# A minibinder on the beta sheet of ribosomal protein uL18

A phenylalanine stood out from the target's beta sheet, an aromatic ring among charged and polar neighbours. The target was bacterial uL18, a protein of the large ribosomal subunit, and the binder was a helical miniprotein of 74 residues. All structures and outcomes here were computational predictions, not laboratory measurements.

Target sequence: MSARVGKKAAGREAQRKKRHRRIRNRVQGTGERPRLVVFRSLKYIEGQVIDDDAGRTIVGLATRGSALAGFTPEGANPGVARAREAGRRLAERAVEAGVTKVVFDRAGYQYHGQVQAFAEGAREGGLQF

Starting binder sequence: EEDSEEELEERRRFAAHRILQLLRHWARNKGRPELVTEEIVAEIEAAVRQPGGADEEAVIAEKNKLVRKLKRLQ

Predicted structure:
Amino acid sequence: MSARVGKKAAGREAQRKKRHRRIRNRVQGTGERPRLVVFRSLKYIEGQVIDDDAGRTIVGLATRGSALAGFTPEGANPGVARAREAGRRLAERAVEAGVTKVVFDRAGYQYHGQVQAFAEGAREGGLQF
Amino acid sequence: EEDSEEELEERRRFAAHRILQLLRHWARNKGRPELVTEEIVAEIEAAVRQPGGADEEAVIAEKNKLVRKLKRLQ
């Protein structure tokens, strides 16, 4: 990932090239070391653990629906707390399915906030990356 | 909790986006991006509009089903 330094040039074209370069450097998972990918919307975050060679999602979990049933977020940022718990529970499902090592794919999102919390939760739940 | 019409449509768009993004990632990594045709996109959009089709489990199942379909087309 290239860092963006200053915005004095034709910003639209520079931003487009930066995004395209990130797309070209896509993370690839295998059966031995699957890809942990994150998706985020305004209200939700979802993770999937994917064997890209087989084209199969092994496990997945989102912060919506029954996957976090019974979880009451604590602390100053409930969205971050939910993301951390989702990562932890996803990791537990992945470990139960025999997955311990993954490669993390933040799918173009910045590594902070809910994405970071999700990854930290996944490490807490037993995934190595 | 009740989903408004707007919330349900947003969920469907997000579900379709996730399936499409994962299929494109797979097809590109196999060197066959052309396998994700307009017919496949339409199939995704129809699937997410089924009852429960935008739910997490349905999205994963549909993506896995579509990957298997694309594998047979090779």
């Amino acid at each position: 990932m290239s860092a963006r330094v200053g915005k004095k040039a034709a910003g639209r074209e520079a931003q487009r090239k930066k995004r395209h370069r990130r797309i070209r450097n896509r993370v690839q998972g295998t059966g031995e070391r699957p890809r942990l990918v994150v998706f985020r919307s305004l209200k939700y975050i979802e993770g999937q653990v994917i064997d890209d060679d087989a084209g199969r999602t092994i496990v997945g979990l989102a912060t919506r629906g029954s996957a976090l049933a019974g979880f009451t977020p604590e602390g100053a940022n409930p969205g971050v707390a939910r993301a951390r718990e989702a990562g932890r529970r996803l990791a537990e499902r992945a470990v139960e399915a025999g997955v311990t090592k993954v490669v993390f794919d933040r799918a173009g999102y910045q590594y902070h906030g809910q994405v970071q919390a999700f990854a930290e939760g996944a490490r807490e739940g037993g995934l190595q990356f | 909790e009740e989903d408004s019409e707007e919330e349900l449509e947003e969920r469907r768009r997000f579900a379709a986006h996730r399936i499409l993004q994962l299929l494109r990632h797979w097809a590109r990594n196999k060197g066959r991006p052309e396998l994700v045709t307009e017919e496949i996109v339409a199939e995704i959009e129809a699937a997410v509009r089924q009852p429960g089709g935008a739910d997490e489990e349905a999205v994963i199942a549909e993506k896995n089903k579509l990957v298997r379909k694309l594998k047979r087309l090779q």

That phenylalanine was F39. In the starting design, binder helix 1 lay across it, while helix 3 ran along target residues A54 to L61. Each round was built on the current lead, initially this starting design, and compared with it.

## Round 1: V67R

V67R reduced predicted binding and was dropped. Binder V67, in helix 3, had rested against target G55, and the variant could not be placed reliably. Glycine leaves the backbone exposed, and a long, charged arginine probably suited that close approach less well than a compact valine.

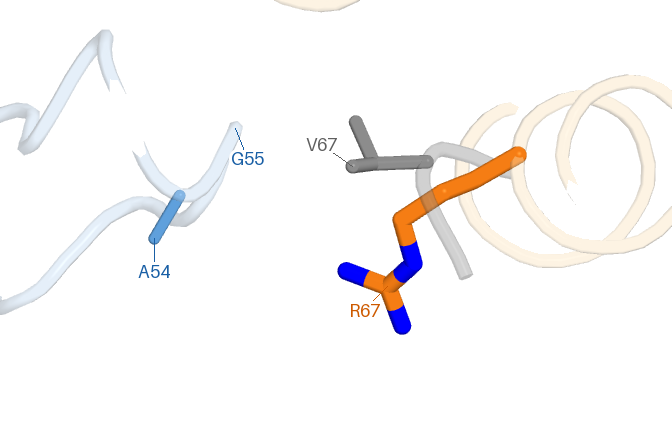
V67R beside target A54 and G55, with the old side chain gray, the new one orange and target residues blue. Each close-up shows one of several predicted models, with close polar atoms joined by dashes; the text goes by what most predictions agree on, which may be fewer bonds.

## Round 2: F14N

With F14N, predicted affinity fell, so phenylalanine stayed. This helix 1 ring had covered target F39, R40 and S41. The variant's binding geometry was uncertain, but a small polar amide seemed a poor substitute for a broad nonpolar surface.

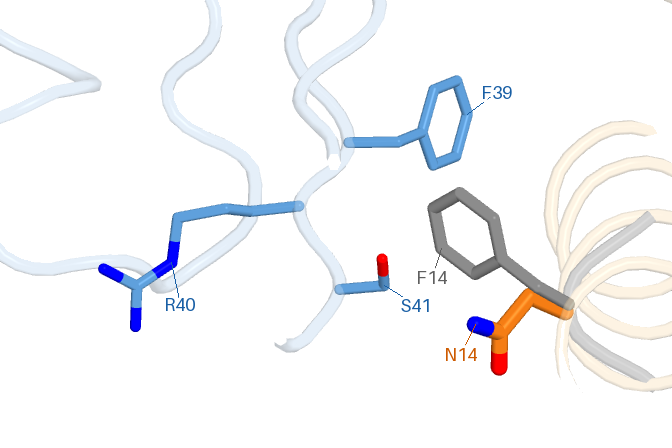
F14N laid onto the earlier design's pose, with target F39, R40 and S41.

## Round 3: R11V

R11V came out behind in the prediction and was discarded. Binder R11, in helix 1, had lain against target R64 despite their shared positive charge. Removing the repulsion left no dependable model of the complex. Arginines can stack, so the contact may have been worth more than the charge cost.

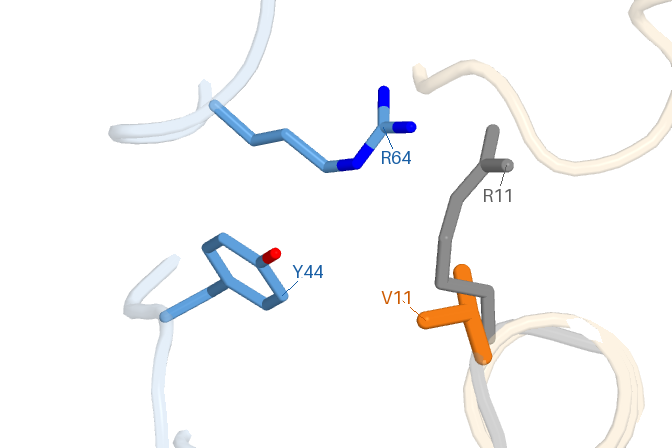
R11V overlaid on the earlier design's pose, with target Y44 and R64.

## Round 4: F14G

F14G was predicted to be damaging, and the starting design remained the current lead. Glycine left no side chain to cover target F39, R40 and S41, and no clear docking emerged. It also tends to loosen helices, but the missing ring was the simplest explanation for both replacements here.

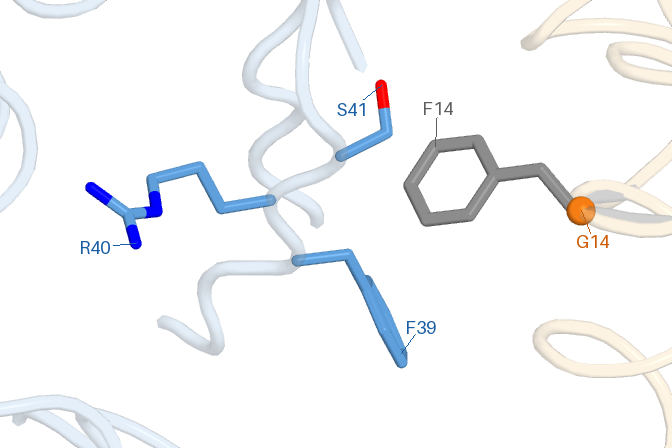
F14G laid onto the earlier design's pose, with target F39, R40 and S41.

## Round 5: N29L

N29L greatly improved predicted binding and entered the current lead. Near the end of helix 1, binder N29 had hydrogen-bonded to target Q28. Leucine gave up that bond, stayed against Q28 and also reached target D52. Even polar residues have carbon stems, and covering them apparently mattered more than the hydrogen bond.

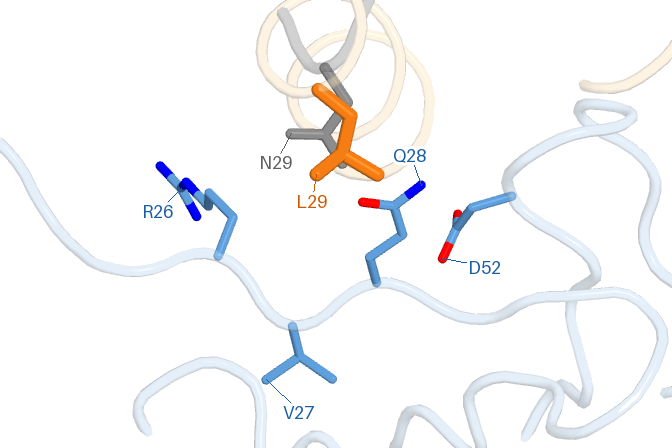
N29L with target R26, V27, Q28 and D52.

## Round 6: L22N

Predicted affinity was lower with L22N, which was set aside. Binder L22, in helix 1, had touched target F39, whereas asparagine hydrogen-bonded to target Q48. In this setting, the bond probably did not repay the lost contact with the ring.

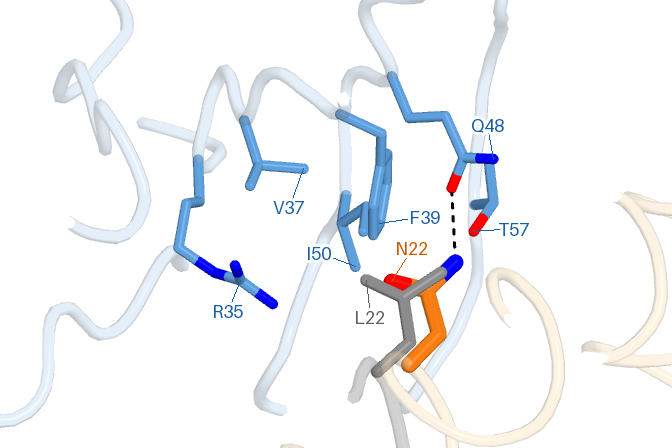
L22N with target R35, V37, F39, Q48, I50 and T57.

## Round 7: I60S

I60S came out far behind in the prediction, and isoleucine was retained. This helix 3 residue had sat against target T57. Serine kept that contact and hydrogen-bonded to target Q48, while binder R11 and F14 reached target Y44. These contacts did not explain the drop, though lost nonpolar bulk might have contributed.

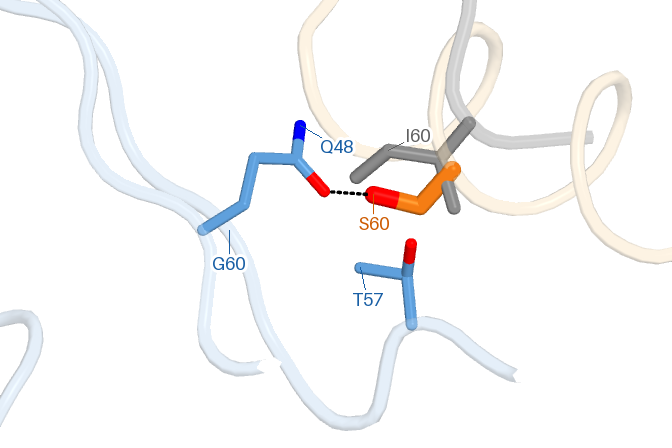
I60S with target Q48, T57 and G60.

## Round 8: E56T

Predicted affinity rose with E56T, and it was carried forward. In the current lead, this helix 3 glutamate had touched target A62. Threonine instead met target E46 and G60 and hydrogen-bonded to E46, while binder I60 gained contact with target Q48. A neutral hydroxyl plausibly suited the neighbourhood of E46 better than another negative charge.

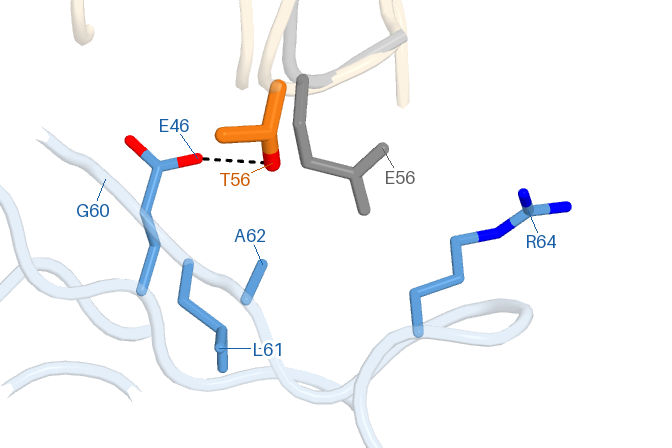
E56T with target E46, G60, L61, A62 and R64.

## Round 9: G31N

G31N left predicted binding essentially unchanged and was not kept. Neither residue at this binder loop position made lasting contact with the target.

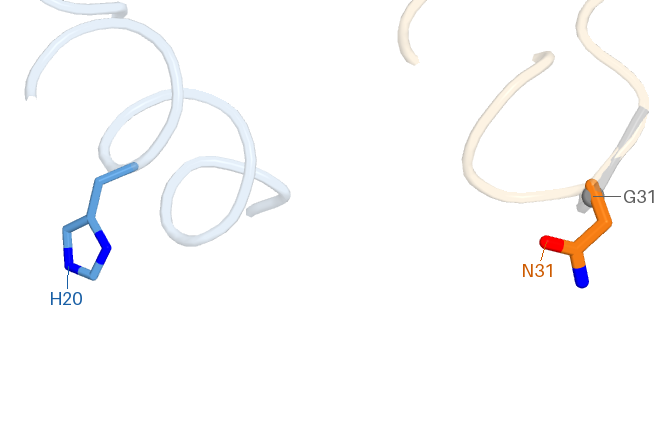
G31N with target H20.

## Round 10: V36I

V36I was predicted to be tolerated, with no advantage, so the current lead stood. This binder loop residue lay away from the target, and the extra carbon found no partner there.

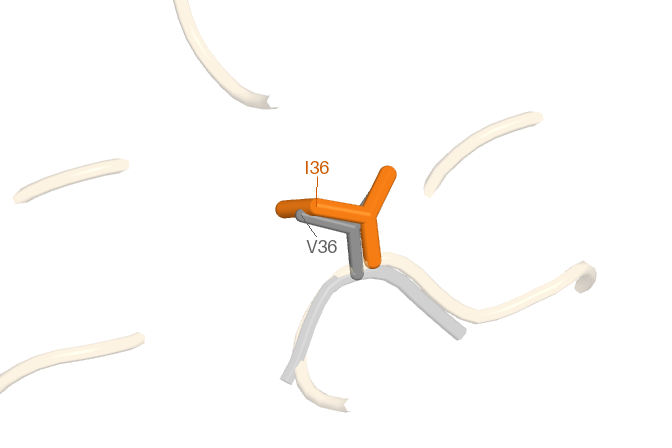
V36I, with no target residue near enough to draw.

## Round 11: Q21Y+L22N

Q21Y+L22N came out ahead in the prediction, and both helix 1 replacements joined the current lead. Binder Q21 had only grazed target F39. Tyrosine lay against target F39, D105 and A107 and hydrogen-bonded to D105. Binder N22 preserved leucine's contacts with target F39 and I50 and added hydrogen bonds to target R35 and Q48.

Elsewhere, binder H17 reached F39, binder H25 lost its bond to R35, and binder I60 left target G60. L22N alone had reduced predicted binding in an earlier lead, so tyrosine may have outweighed its cost or helped asparagine fit. Q21Y was never tried alone, which left the credit with the pair.

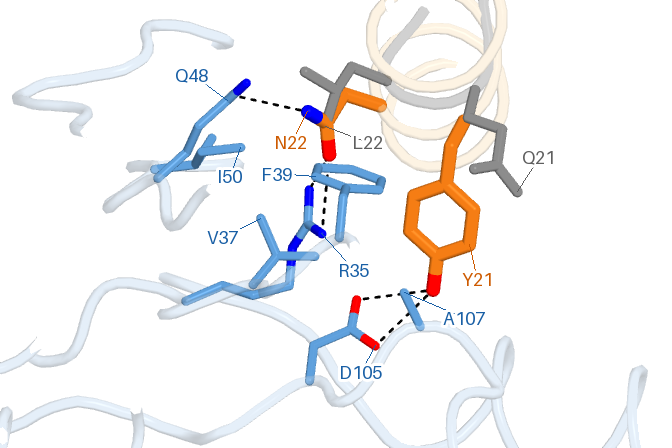
Q21Y+L22N with target R35, V37, F39, Q48, I50, D105 and A107.

## Round 12: N64I

Predicted affinity fell sharply with N64I, and asparagine stayed. From helix 3, binder N64 had leaned on target R56 and hydrogen-bonded to the backbone of T57. Isoleucine, whose side chain cannot make that bond, merely brushed target G55 and T57.

Binder K63 also lost its bond to T57, and binder V67 its contact with G55, although binder Y21 reached target V37. The amide had probably helped hold this stretch of helix against the strand.

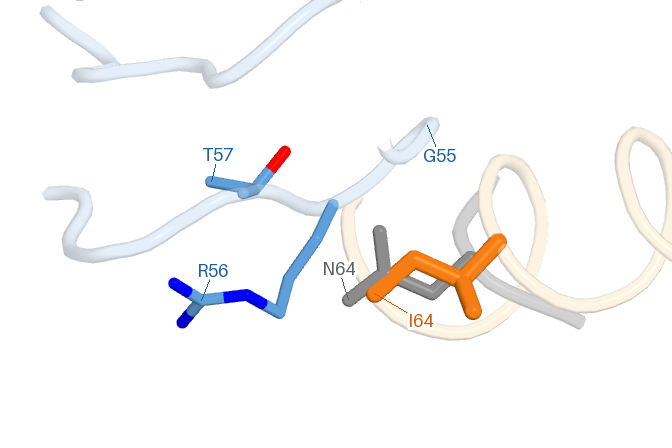
N64I with target G55, R56 and T57.

## Round 13: N22Q

N22Q reduced predicted binding and was dropped. Glutamine still bonded to target R35 and Q48 and touched F39, but lost I50. Binder H17 and T56 also parted from target F39 and G60, respectively. The same amide on a longer stem apparently disturbed the surrounding fit.

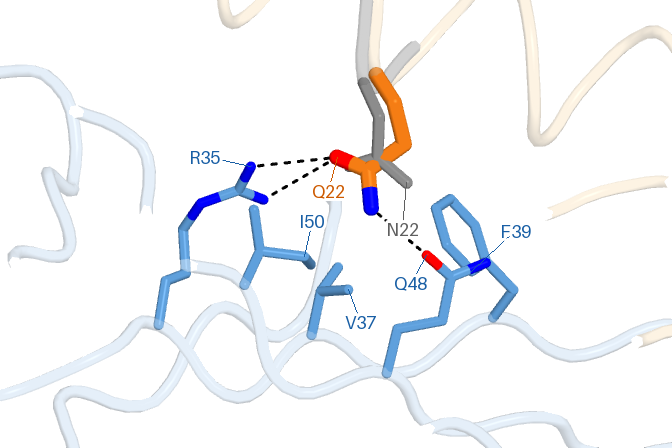
N22Q with target R35, V37, F39, Q48 and I50.

## Round 14: Y21K+N64E

Y21K+N64E was predicted to be severely damaging, and neither replacement was kept. The pair removed the ring that met target F39, D105 and A107, along with the amide bonded to the target's T57 backbone. Either loss could have mattered, but the modelled placement was unreliable and the effects could not be separated.

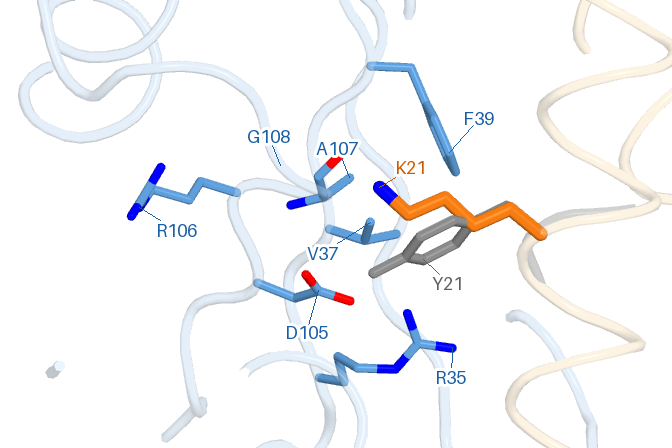
Y21K laid onto the earlier design's pose, with target residues including F39, D105 and A107.

## Round 15: W26S

Predicted affinity was lower with W26S, so tryptophan remained. Binder W26, in helix 1, had only skimmed target D52 and G55, and serine made no lasting contact. Binder N22 lost target F39 and I50, and binder T56 lost target G60, although binder K71 gained a bond to the target's D53 backbone. The large ring may have supported the interface indirectly.

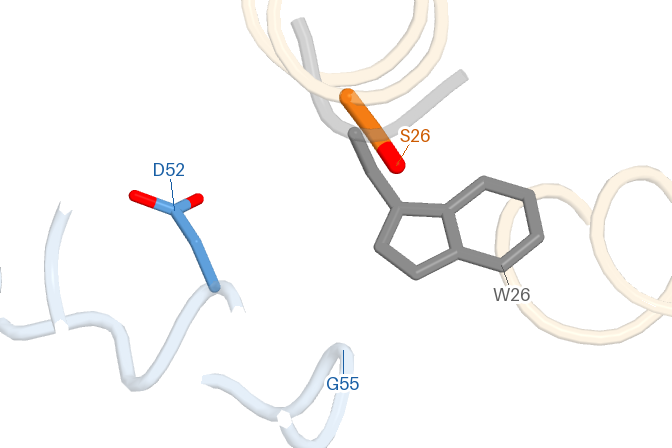
W26S with target D52 and G55.

## Round 16: W26F

With W26F, predicted binding was about unchanged, and the current lead kept tryptophan. Phenylalanine settled against target G55, where tryptophan had made light contact. Taken with the serine result, this suggested that aromatic bulk mattered more than the particular ring.

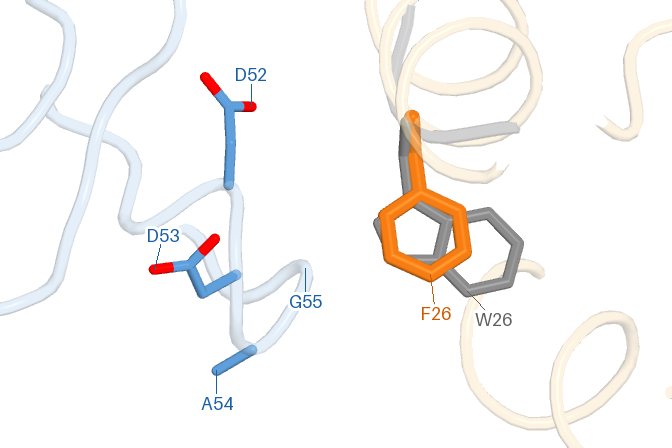
W26F with target D52, D53, A54 and G55.

## The final design

The best design carried Q21Y+L22N+N29L+E56T. Its predicted binding was greatly improved over the start, and its interface was modelled with confidence.

Final binder sequence: EEDSEEELEERRRFAAHRILYNLRHWARLKGRPELVTEEIVAEIEAAVRQPGGADTEAVIAEKNKLVRKLKRLQ

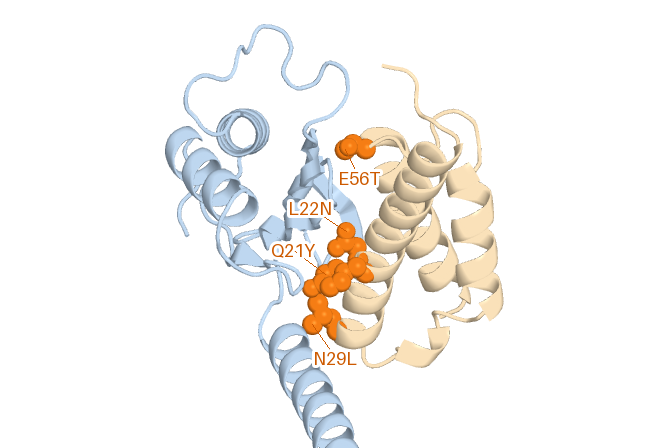
The whole final complex, with the target pale blue, the binder pale orange and side chains that differ from the start as orange spheres.

## What this target wanted from a binder

On binder helix 1, the predictions favored aromatic rings at positions 14 and 21 around target F39, and leucine at 29 against target Q28 and D52. Alongside Y21, they favored asparagine over glutamine at 22, bonding to target R35 and Q48. They also preferred a long arginine at 11 and an aromatic side chain at 26.

On helix 3, they favored a small hydroxyl-bearing residue at 56 facing target E46, nonpolar bulk at 60, an amide at 64 for the target's T57 backbone, and compact valine at 67 over target G55. The loop replacements at 31 and 36 made little difference.

The predictions argued against shrinking binder positions 11, 14 or 60, removing the ring at 26, placing asparagine at 22 without Y21, giving up the backbone hydrogen bond at 64, or putting a long, charged side chain at 67.